The binder covered a patch of DNA polymerase III subunit chi where a helix rich in lysine and arginine lies beside strands and loops bearing leucine, valine, threonine and proline. It was a 66-residue minibinder with two helices, the first of which made most of the starting contacts.

Target sequence: MNQGCFYLLPDHAGPDAPEQLACRLATDAYRQGLGVFIHTRDQAQAEALDELLWQQSPDSFVAHNLQGEGPRQGAPVVIGWQAPHQGRPLLINLAPQAPAFARRFNRLLDFVPPDEAGKQLARERFKAYRQAGVELTTAPAPSQTEDA

Starting binder sequence: REEESEEEEEEEEDEELFNFFIEVFEIYQELKRIVSKNGHGSRGLVEIVEEFFEEAIEFIANNLSN

A model of the two together, with the target as the first chain:
């Protein structure tokens, strides 16, 4: 049975808070030895995430590449906007619509943004995942700390 | 065939609880904002609001599972 979690973003979250949180979650999963596919709306979002992941922490090395680039098996973290041809344990979704391939992943993470339009899209994604047989939980998004 | 209709009812209940989670979180954040703006003694009040939210989330999660 596939499992997923929706993270509730705070109402003062900036417009790129889902992307920033996705990078932190991917980094945490990478440190635990889990492969990750970060699903984006389009190529532009994937490229922005690729750069953000590089910049997020210079002290944290996370091996990653854009979908279709890099080694044959791909890096531990792959960022893409199309269905992957290789499976990974963790999906992180940043696209507005639920990916049709979500059930290929053992676990998925998704986000509820604070605006009403974003909340409505998240409700639609929740429904799509449930119809695909994903067991879902909901939790507040982990807070960002700047402790060094 | 007809067992699939029972799955549809379960999915609708899960959607309603998800909507309720979203609403509870919105209320929690509004309370945090009000408490923080009033300032005086706000640290203790913020902690109370956070405990309220955590209890509400656990209550909802427990009722989802059971």
């Amino acid at each position: 049975m596939n499992q997923g979690c929706f993270y509730l973003l705070p109402d003062h979250a900036g417009p790129d808070a889902p992307e920033q949180l996705a990078c932190r979650l991917a980094t945490d999963a990478y440190r635990q030895g889990l492969g990750v596919f970060i699903h984006t709306r389009d190529q532009a979002q994937a490229e922005a995430l690729d750069e953000l992941l590089w910049q997020q922490s210079p002290d944290s090395f996370v091996a990653h590449n854009l979908q279709g680039e890099g080694p044959r098996q791909g890096a531990p973290v792959v960022i893409g906007w199309q269905a992957p041809h290789q499976g990974r344990p963790l999906l992180i979704n940043l696209a507005p619509q639920a990916p049709a391939f979500a059930r290929r992943f053992n676990r998925l993470l998704d986000f509820v943004p604070p605006d009403e339009a974003g909340k409505q899209l998240a409700r639609e994604r929740f429904k799509a995942y449930r119809q695909a047989g994903v067991e879902l939980t909901t939790a507040p998004a982990p807070s960002q700390t700047e402790d060094a | 065939r007809e067992e699939e209709s029972e799955e549809e009812e379960e999915e609708e209940e899960d959607e309603e609880l998800f909507n309720f989670f979203i609403e509870v979180f919105e209320i929690y954040q509004e309370l945090k904002r009000i408490v923080s703006k009033n300032g005086h003694g706000s640290r203790g009040l913020v902690e109370i609001v956070e405990e309220f939210f955590e209890e509400a989330i656990e209550f909802i999660a427990n009722n989802l599972s059971n």

Nothing was tested at the bench: all structures and effects on binding are a model's predictions. Each design was made from the current lead, the best binder up to that point, and compared with it.

## Design 1: D14V+F25P+E26D

All three replacements fell in the binder's first helix. D14 had lain against target F126 and formed a salt bridge with R130, F25 had rested on target L8, L9, P10 and P140, and E26 had paired with target K119 near the like-charged E116. The result was a predicted loss. No reliable bound structure emerged, but proline probably distorted the helix while removing a broad nonpolar contact.

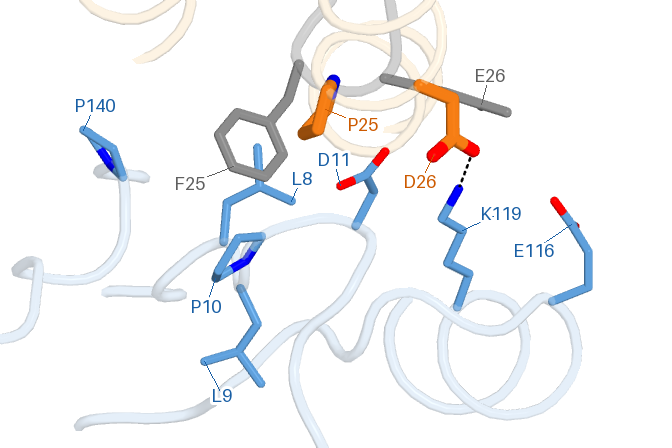
F25P and E26D, with old side chains in gray, new ones in orange, and target residues including L8, P10, K119 and P140 in blue. Here and below, any dashes link polar atoms that lie close in one sampled model; the text goes by what most predictions agree on, which may be fewer bonds.

## Design 2: F18V+F25L+Q29F

Binder F18 had nestled among target F6, V112, R123, F126 and T138. Binder F25 had covered the target's leucines and prolines, and Q29 had touched target P10 and hydrogen-bonded to the backbone of D11. This design was predicted to bind far worse, and its placement was uncertain. Shrinking two aromatic side chains plausibly left the interface underfilled, and phenylalanine could not supply glutamine's hydrogen bond.

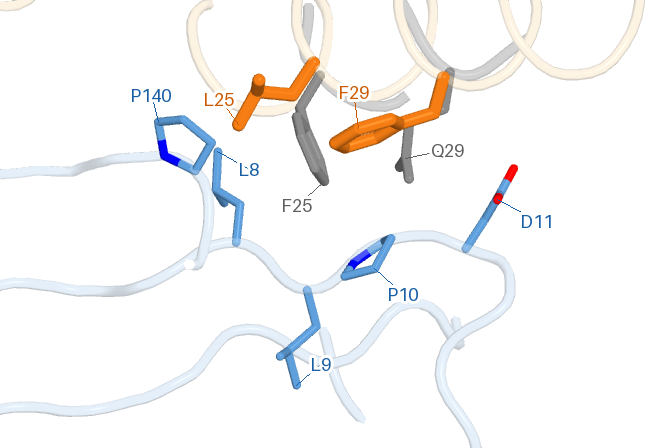
Q29F and F25L, overlaid on the earlier design's pose, with target L8, L9, P10, D11 and P140.

## Design 3: F18L+N19L+F25A

The same two binder phenylalanines were replaced, this time with N19, which had leaned on target R123 and hydrogen-bonded to it. The calculation strongly disfavored the combination and left the new contacts unresolved. Leucine and alanine both suit helices, so lost ring surface and a lost hydrogen bond seemed likelier causes than a broken helix.

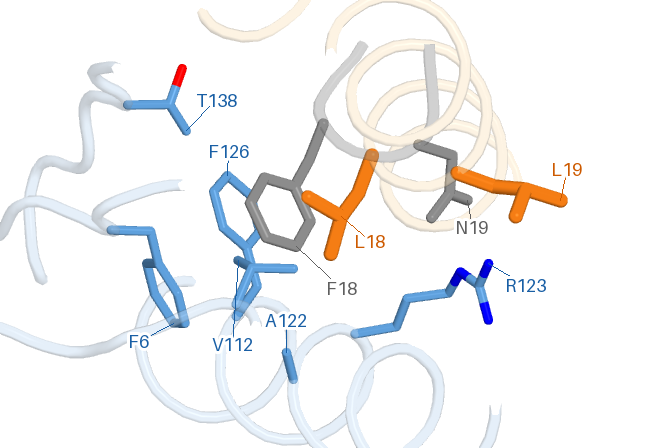
F18L and N19L among target F6, V112, A122, R123, F126 and T138.

## Design 4: D14T+E26R

In the starting binder, D14 and E26 had formed salt bridges with target R130 and K119, respectively. The variant was a poorer predicted binder, with no dependable position on the target. Charge offered a likely explanation: threonine removed one acid, and arginine turned the other into a positive group near a lysine.

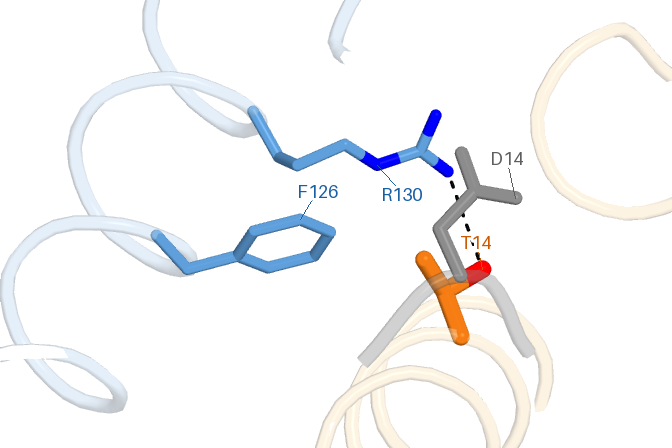
D14T beside target F126 and R130.

## Design 5: F21I+I22Y+R33K

Along the first helix, F21 had touched target T138, I22 had sat against target V112 and K119, and R33 had formed a salt bridge with target D11. A large predicted loss followed, leaving the starting binder as the current lead. The complex was too uncertain to show why. Tyrosine may have been too bulky at position 22, or isoleucine too short at 21.

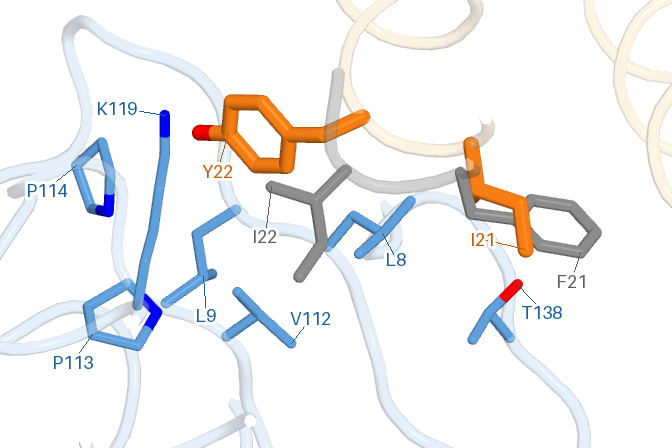
I22Y and F21I with target residues including L8, V112, K119 and T138.

## Design 6: E10Q+E15D

Binder E10 had only grazed target R130, whereas E15 had lain against target F126 and K127. The pair was computed to be favorable, and this design became the current lead.

Q10 stayed marginal, but D15 formed salt bridges with target R123 and K127, plus a backbone hydrogen bond with R123. Its neighbors shifted too: binder L17 met target F126, F18 exchanged target F6 for A122, D14 exchanged target F126 for K127, and E11 left target Q131. The shorter acid probably fitted the target's basic helix better, although neither replacement was tried alone.

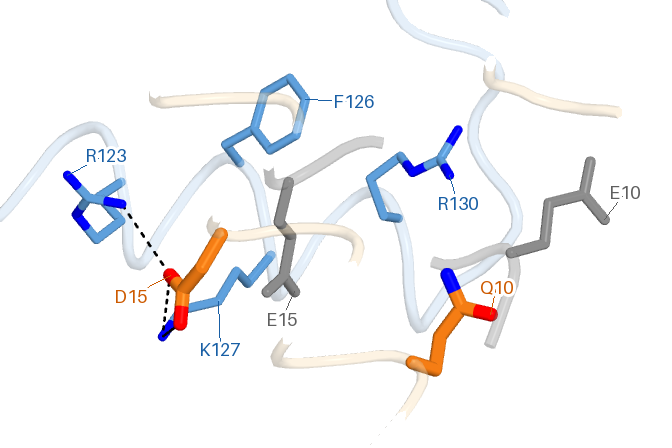
E15D and E10Q alongside target R123, F126, K127 and R130.

## Design 7: L64F+S65N

At the end of the binder's second helix, L64 had made no lasting target contact and S65 had just brushed target R130. Predicted binding was essentially unchanged, and the pair was not kept. F64 made a backbone hydrogen bond with target R130, while N65 touched target E135 and hydrogen-bonded to R130 and the backbone of L136. Such bonds at the rim may have done little more than replace bonds to water.

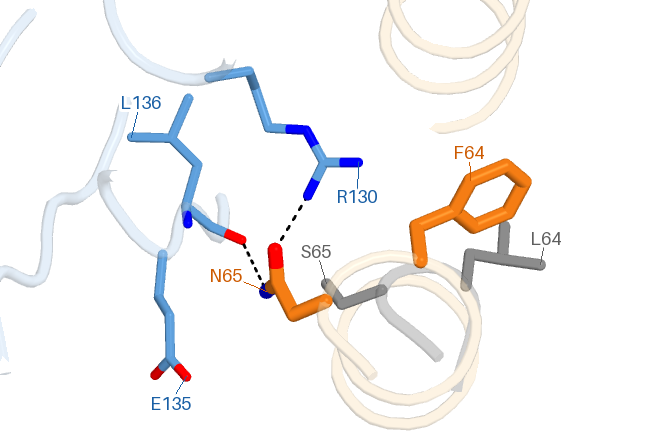
S65N and L64F near target R130, E135 and L136.

## Design 8: L17M+S36E+L64F

Binder L17 had rested on target F126, while neither S36 nor L64 had consistently reached the target. The design was predicted to bind better, and all three replacements entered the current lead.

M17 spanned target F126 and R130, and that arginine also hydrogen-bonded with binder N66 and the backbone of F64. E36 found no steady partner. Methionine's long, flexible chain plausibly suited the surface formed by the phenylalanine ring and the arginine's hydrocarbon stem, though its contribution was not isolated.

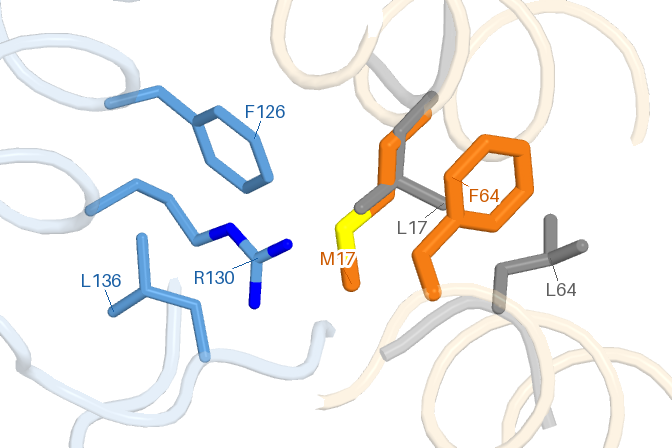
L17M and L64F with target F126, R130 and L136.

## Design 9: E7R+M17V+I57L

Binder M17 had covered target F126 and R130, I57 had skimmed target T137 and T138, and E7 had lacked a regular partner. These replacements were computed to be highly unfavorable. V17 kept target F126 but no longer reached R130, which also lost its hydrogen bond to binder N66. R7 and L57 made only glancing contacts. Valine's short reach and poor helix-forming tendency may both have mattered.

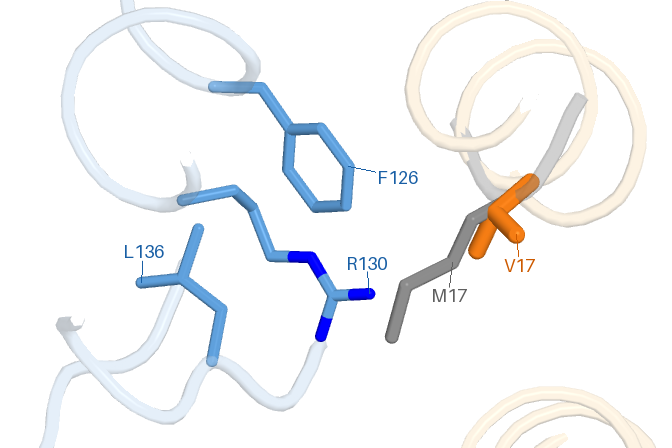
M17V next to target F126, R130 and L136.

## Design 10: Q10L+M17R+F64Y

All three binder positions had bordered target R130: Q10 faintly, M17 through packing shared with target F126, and F64 through a backbone hydrogen bond. This was a much poorer predicted binder. R17 scarcely met target F126, L10 and Y64 held no stable contacts, and binder N66 lost its bond to R130. Repulsion between the new arginine and target R130 could have loosened this end of the interface.

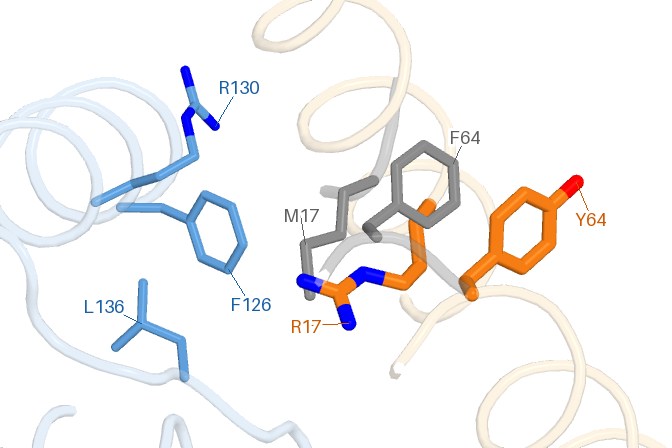
M17R and F64Y around target F126, R130 and L136.

## Design 11: E11I+R33K+F53R

In the current lead, E11 had formed a salt bridge with target K127, R33 no longer had a steady contact, and F53 on the second helix had lain against target P140. The predicted loss was large, and the binder could not be placed reliably. Removing an acid from beside a lysine and putting a charge against a nonpolar proline were both plausible causes.

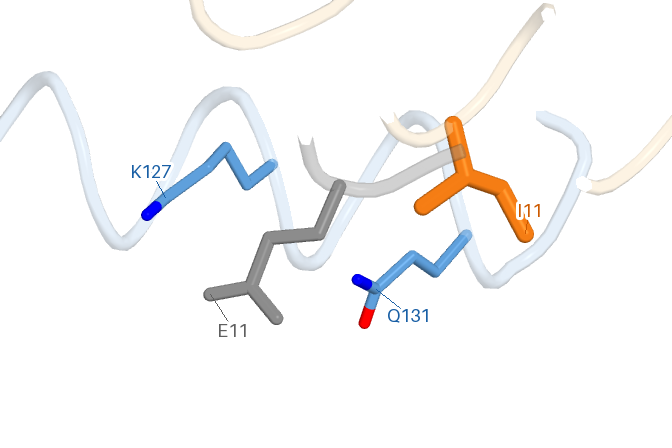
E11I beside target K127 and Q131.

## Design 12: D14L+F25M+F53E

Binder D14 had touched target K127 and paired with R130, F25 had covered target L8, L9, P10 and P140, and F53 had shared P140. The variant was predicted to bind much worse.

L14 still lay along the target helix but could form no salt bridge. M25 moved to target L8, T138 and A139, E53 hardly reached P140, and binder Q29 traded its hydrogen bonds with target D11 for one to the backbone of L8. The new contacts apparently did not make up for the lost charge pair and proline packing.

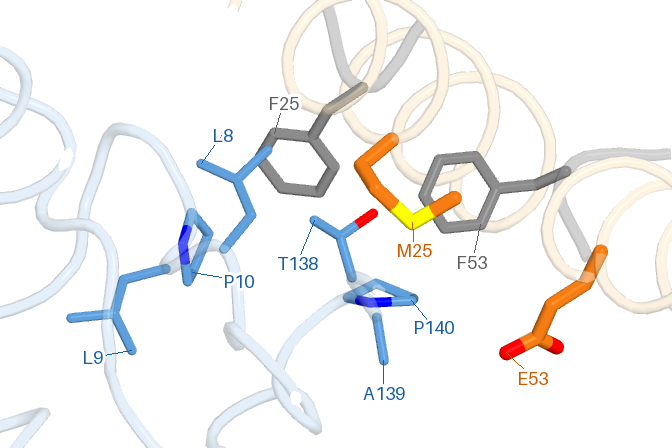
F25M and F53E with target L8, L9, P10, T138, A139 and P140.

## Design 13: F25L+F53Y

Both binder rings had rested on target P140, with F25 also extending over target L8, L9 and P10. The calculation disfavored the pair. L25 kept target L8 and P140 but exchanged L9 and P10 for T138 and A139, and binder Q29 lost its hydrogen bonds to target D11. Y53 stayed on P140 and hydrogen-bonded to the backbone of target T138. That addition was probably outweighed by a looser fit against the target loop.

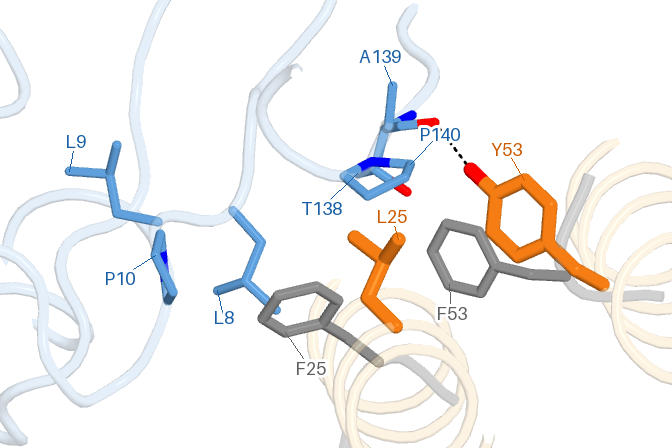
F25L and F53Y among target L8, L9, P10, T138, A139 and P140.

## Design 14: Y28F+Q29R

Binder Y28 had contacted target P140, while Q29 had touched target P10 and hydrogen-bonded to both the backbone and side chain of D11. The change was computed to be unfavorable. F28 retained P140 and R29 formed a salt bridge with target D11, but the backbone bond disappeared and binder F25 lost target P10. An exposed charge pair may have been a poor substitute for glutamine's closely fitted amide.

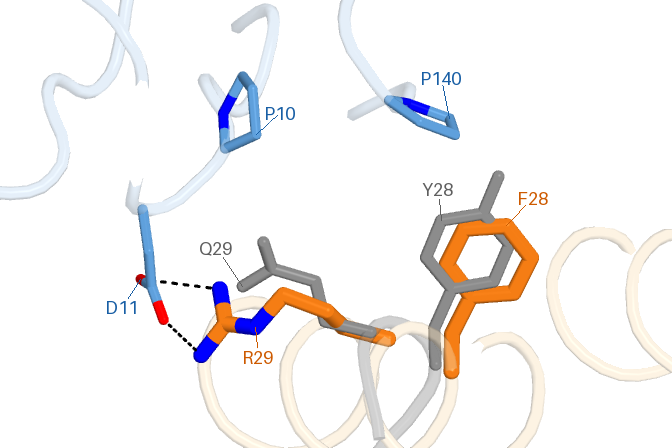
Q29R and Y28F near target P10, D11 and P140.

## Design 15: I22M+F53H+S65N

In the current lead, I22 had only lightly touched target L8 and V112, F53 had sat on target P140, and S65 had grazed target R130. The three brought a predicted gain and were carried forward.

M22 settled against target V112 and K119, and H53 kept a ring on P140. N65 touched target E135 and hydrogen-bonded to R130 and the L136 backbone, while binder N66 lost its bond to R130. Methionine plausibly filled space that isoleucine had left open, without tyrosine's rigid bulk, but the credit could not be divided among the replacements.

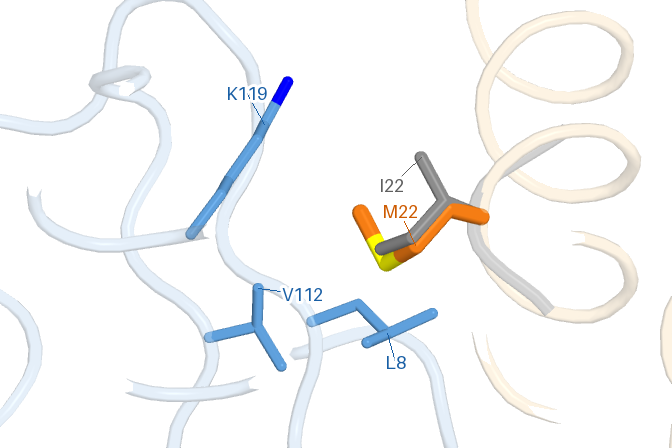
I22M with target L8, V112 and K119.

## Design 16: E11D+N19D

Binder E11 had paired with target K127 while lying near the like-charged E124, and N19 had hydrogen-bonded to target R123. The calculation showed no clear preference, so the current lead stood. The binder's new D11 kept the K127 salt bridge without the close approach to E124, and D19 formed a salt bridge with target R123. Since binder D15 already paired with that arginine, another acid may have added little.

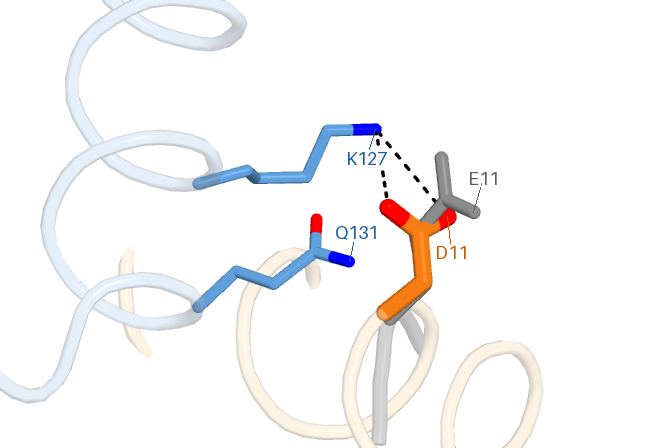
E11D near target K127 and Q131.

## The resulting binder

Design 15 was the best overall and a far better predicted binder than the start, with a confidently modelled interface. It carried E10Q+E15D+L17M+I22M+S36E+F53H+L64F+S65N.

Final binder sequence: REEESEEEEQEEEDDEMFNFFMEVFEIYQELKRIVEKNGHGSRGLVEIVEEFHEEAIEFIANNFNN

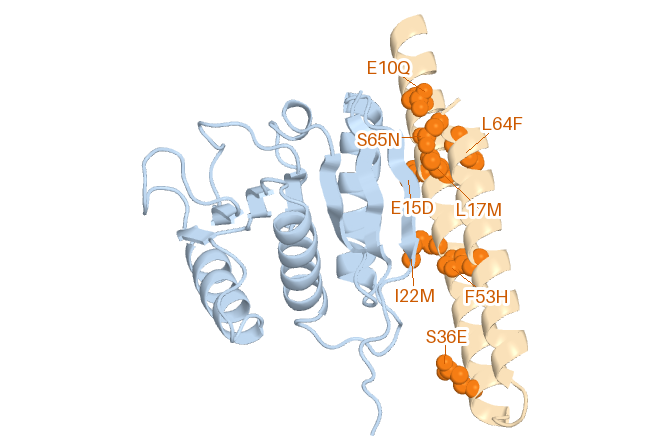
The whole final complex, with the target in pale blue, the binder in pale orange, and side chains that differ from the start as orange spheres.

## What the target wanted

The predictions favored acids at binder positions 11, 14 and 15, facing target R123, K127 and R130, beside a large nonpolar face. On that face, binder F18 and F21 covered the region around target V112, F126 and T138, F25 met target L8, L9 and P140, and flexible methionines at 17 and 22 reached target R130 and K119, respectively. Binder Q29 hydrogen-bonded to target D11, and rings at 28 and 53 lay on target P140. Extra hydrogen bonds from binder positions 64 and 65 brought no clear predicted gain by themselves.

The calculation disfavored designs that removed the rings at binder positions 18, 21 or 25, neutralized the acids at 11 or 14, or replaced Q29. The same held for valine or arginine at 17, tyrosine at 22, and arginine or glutamate at 53. Because every design combined replacements, these preferences remained inferences, and the most consistently supported was to keep phenylalanine at 25.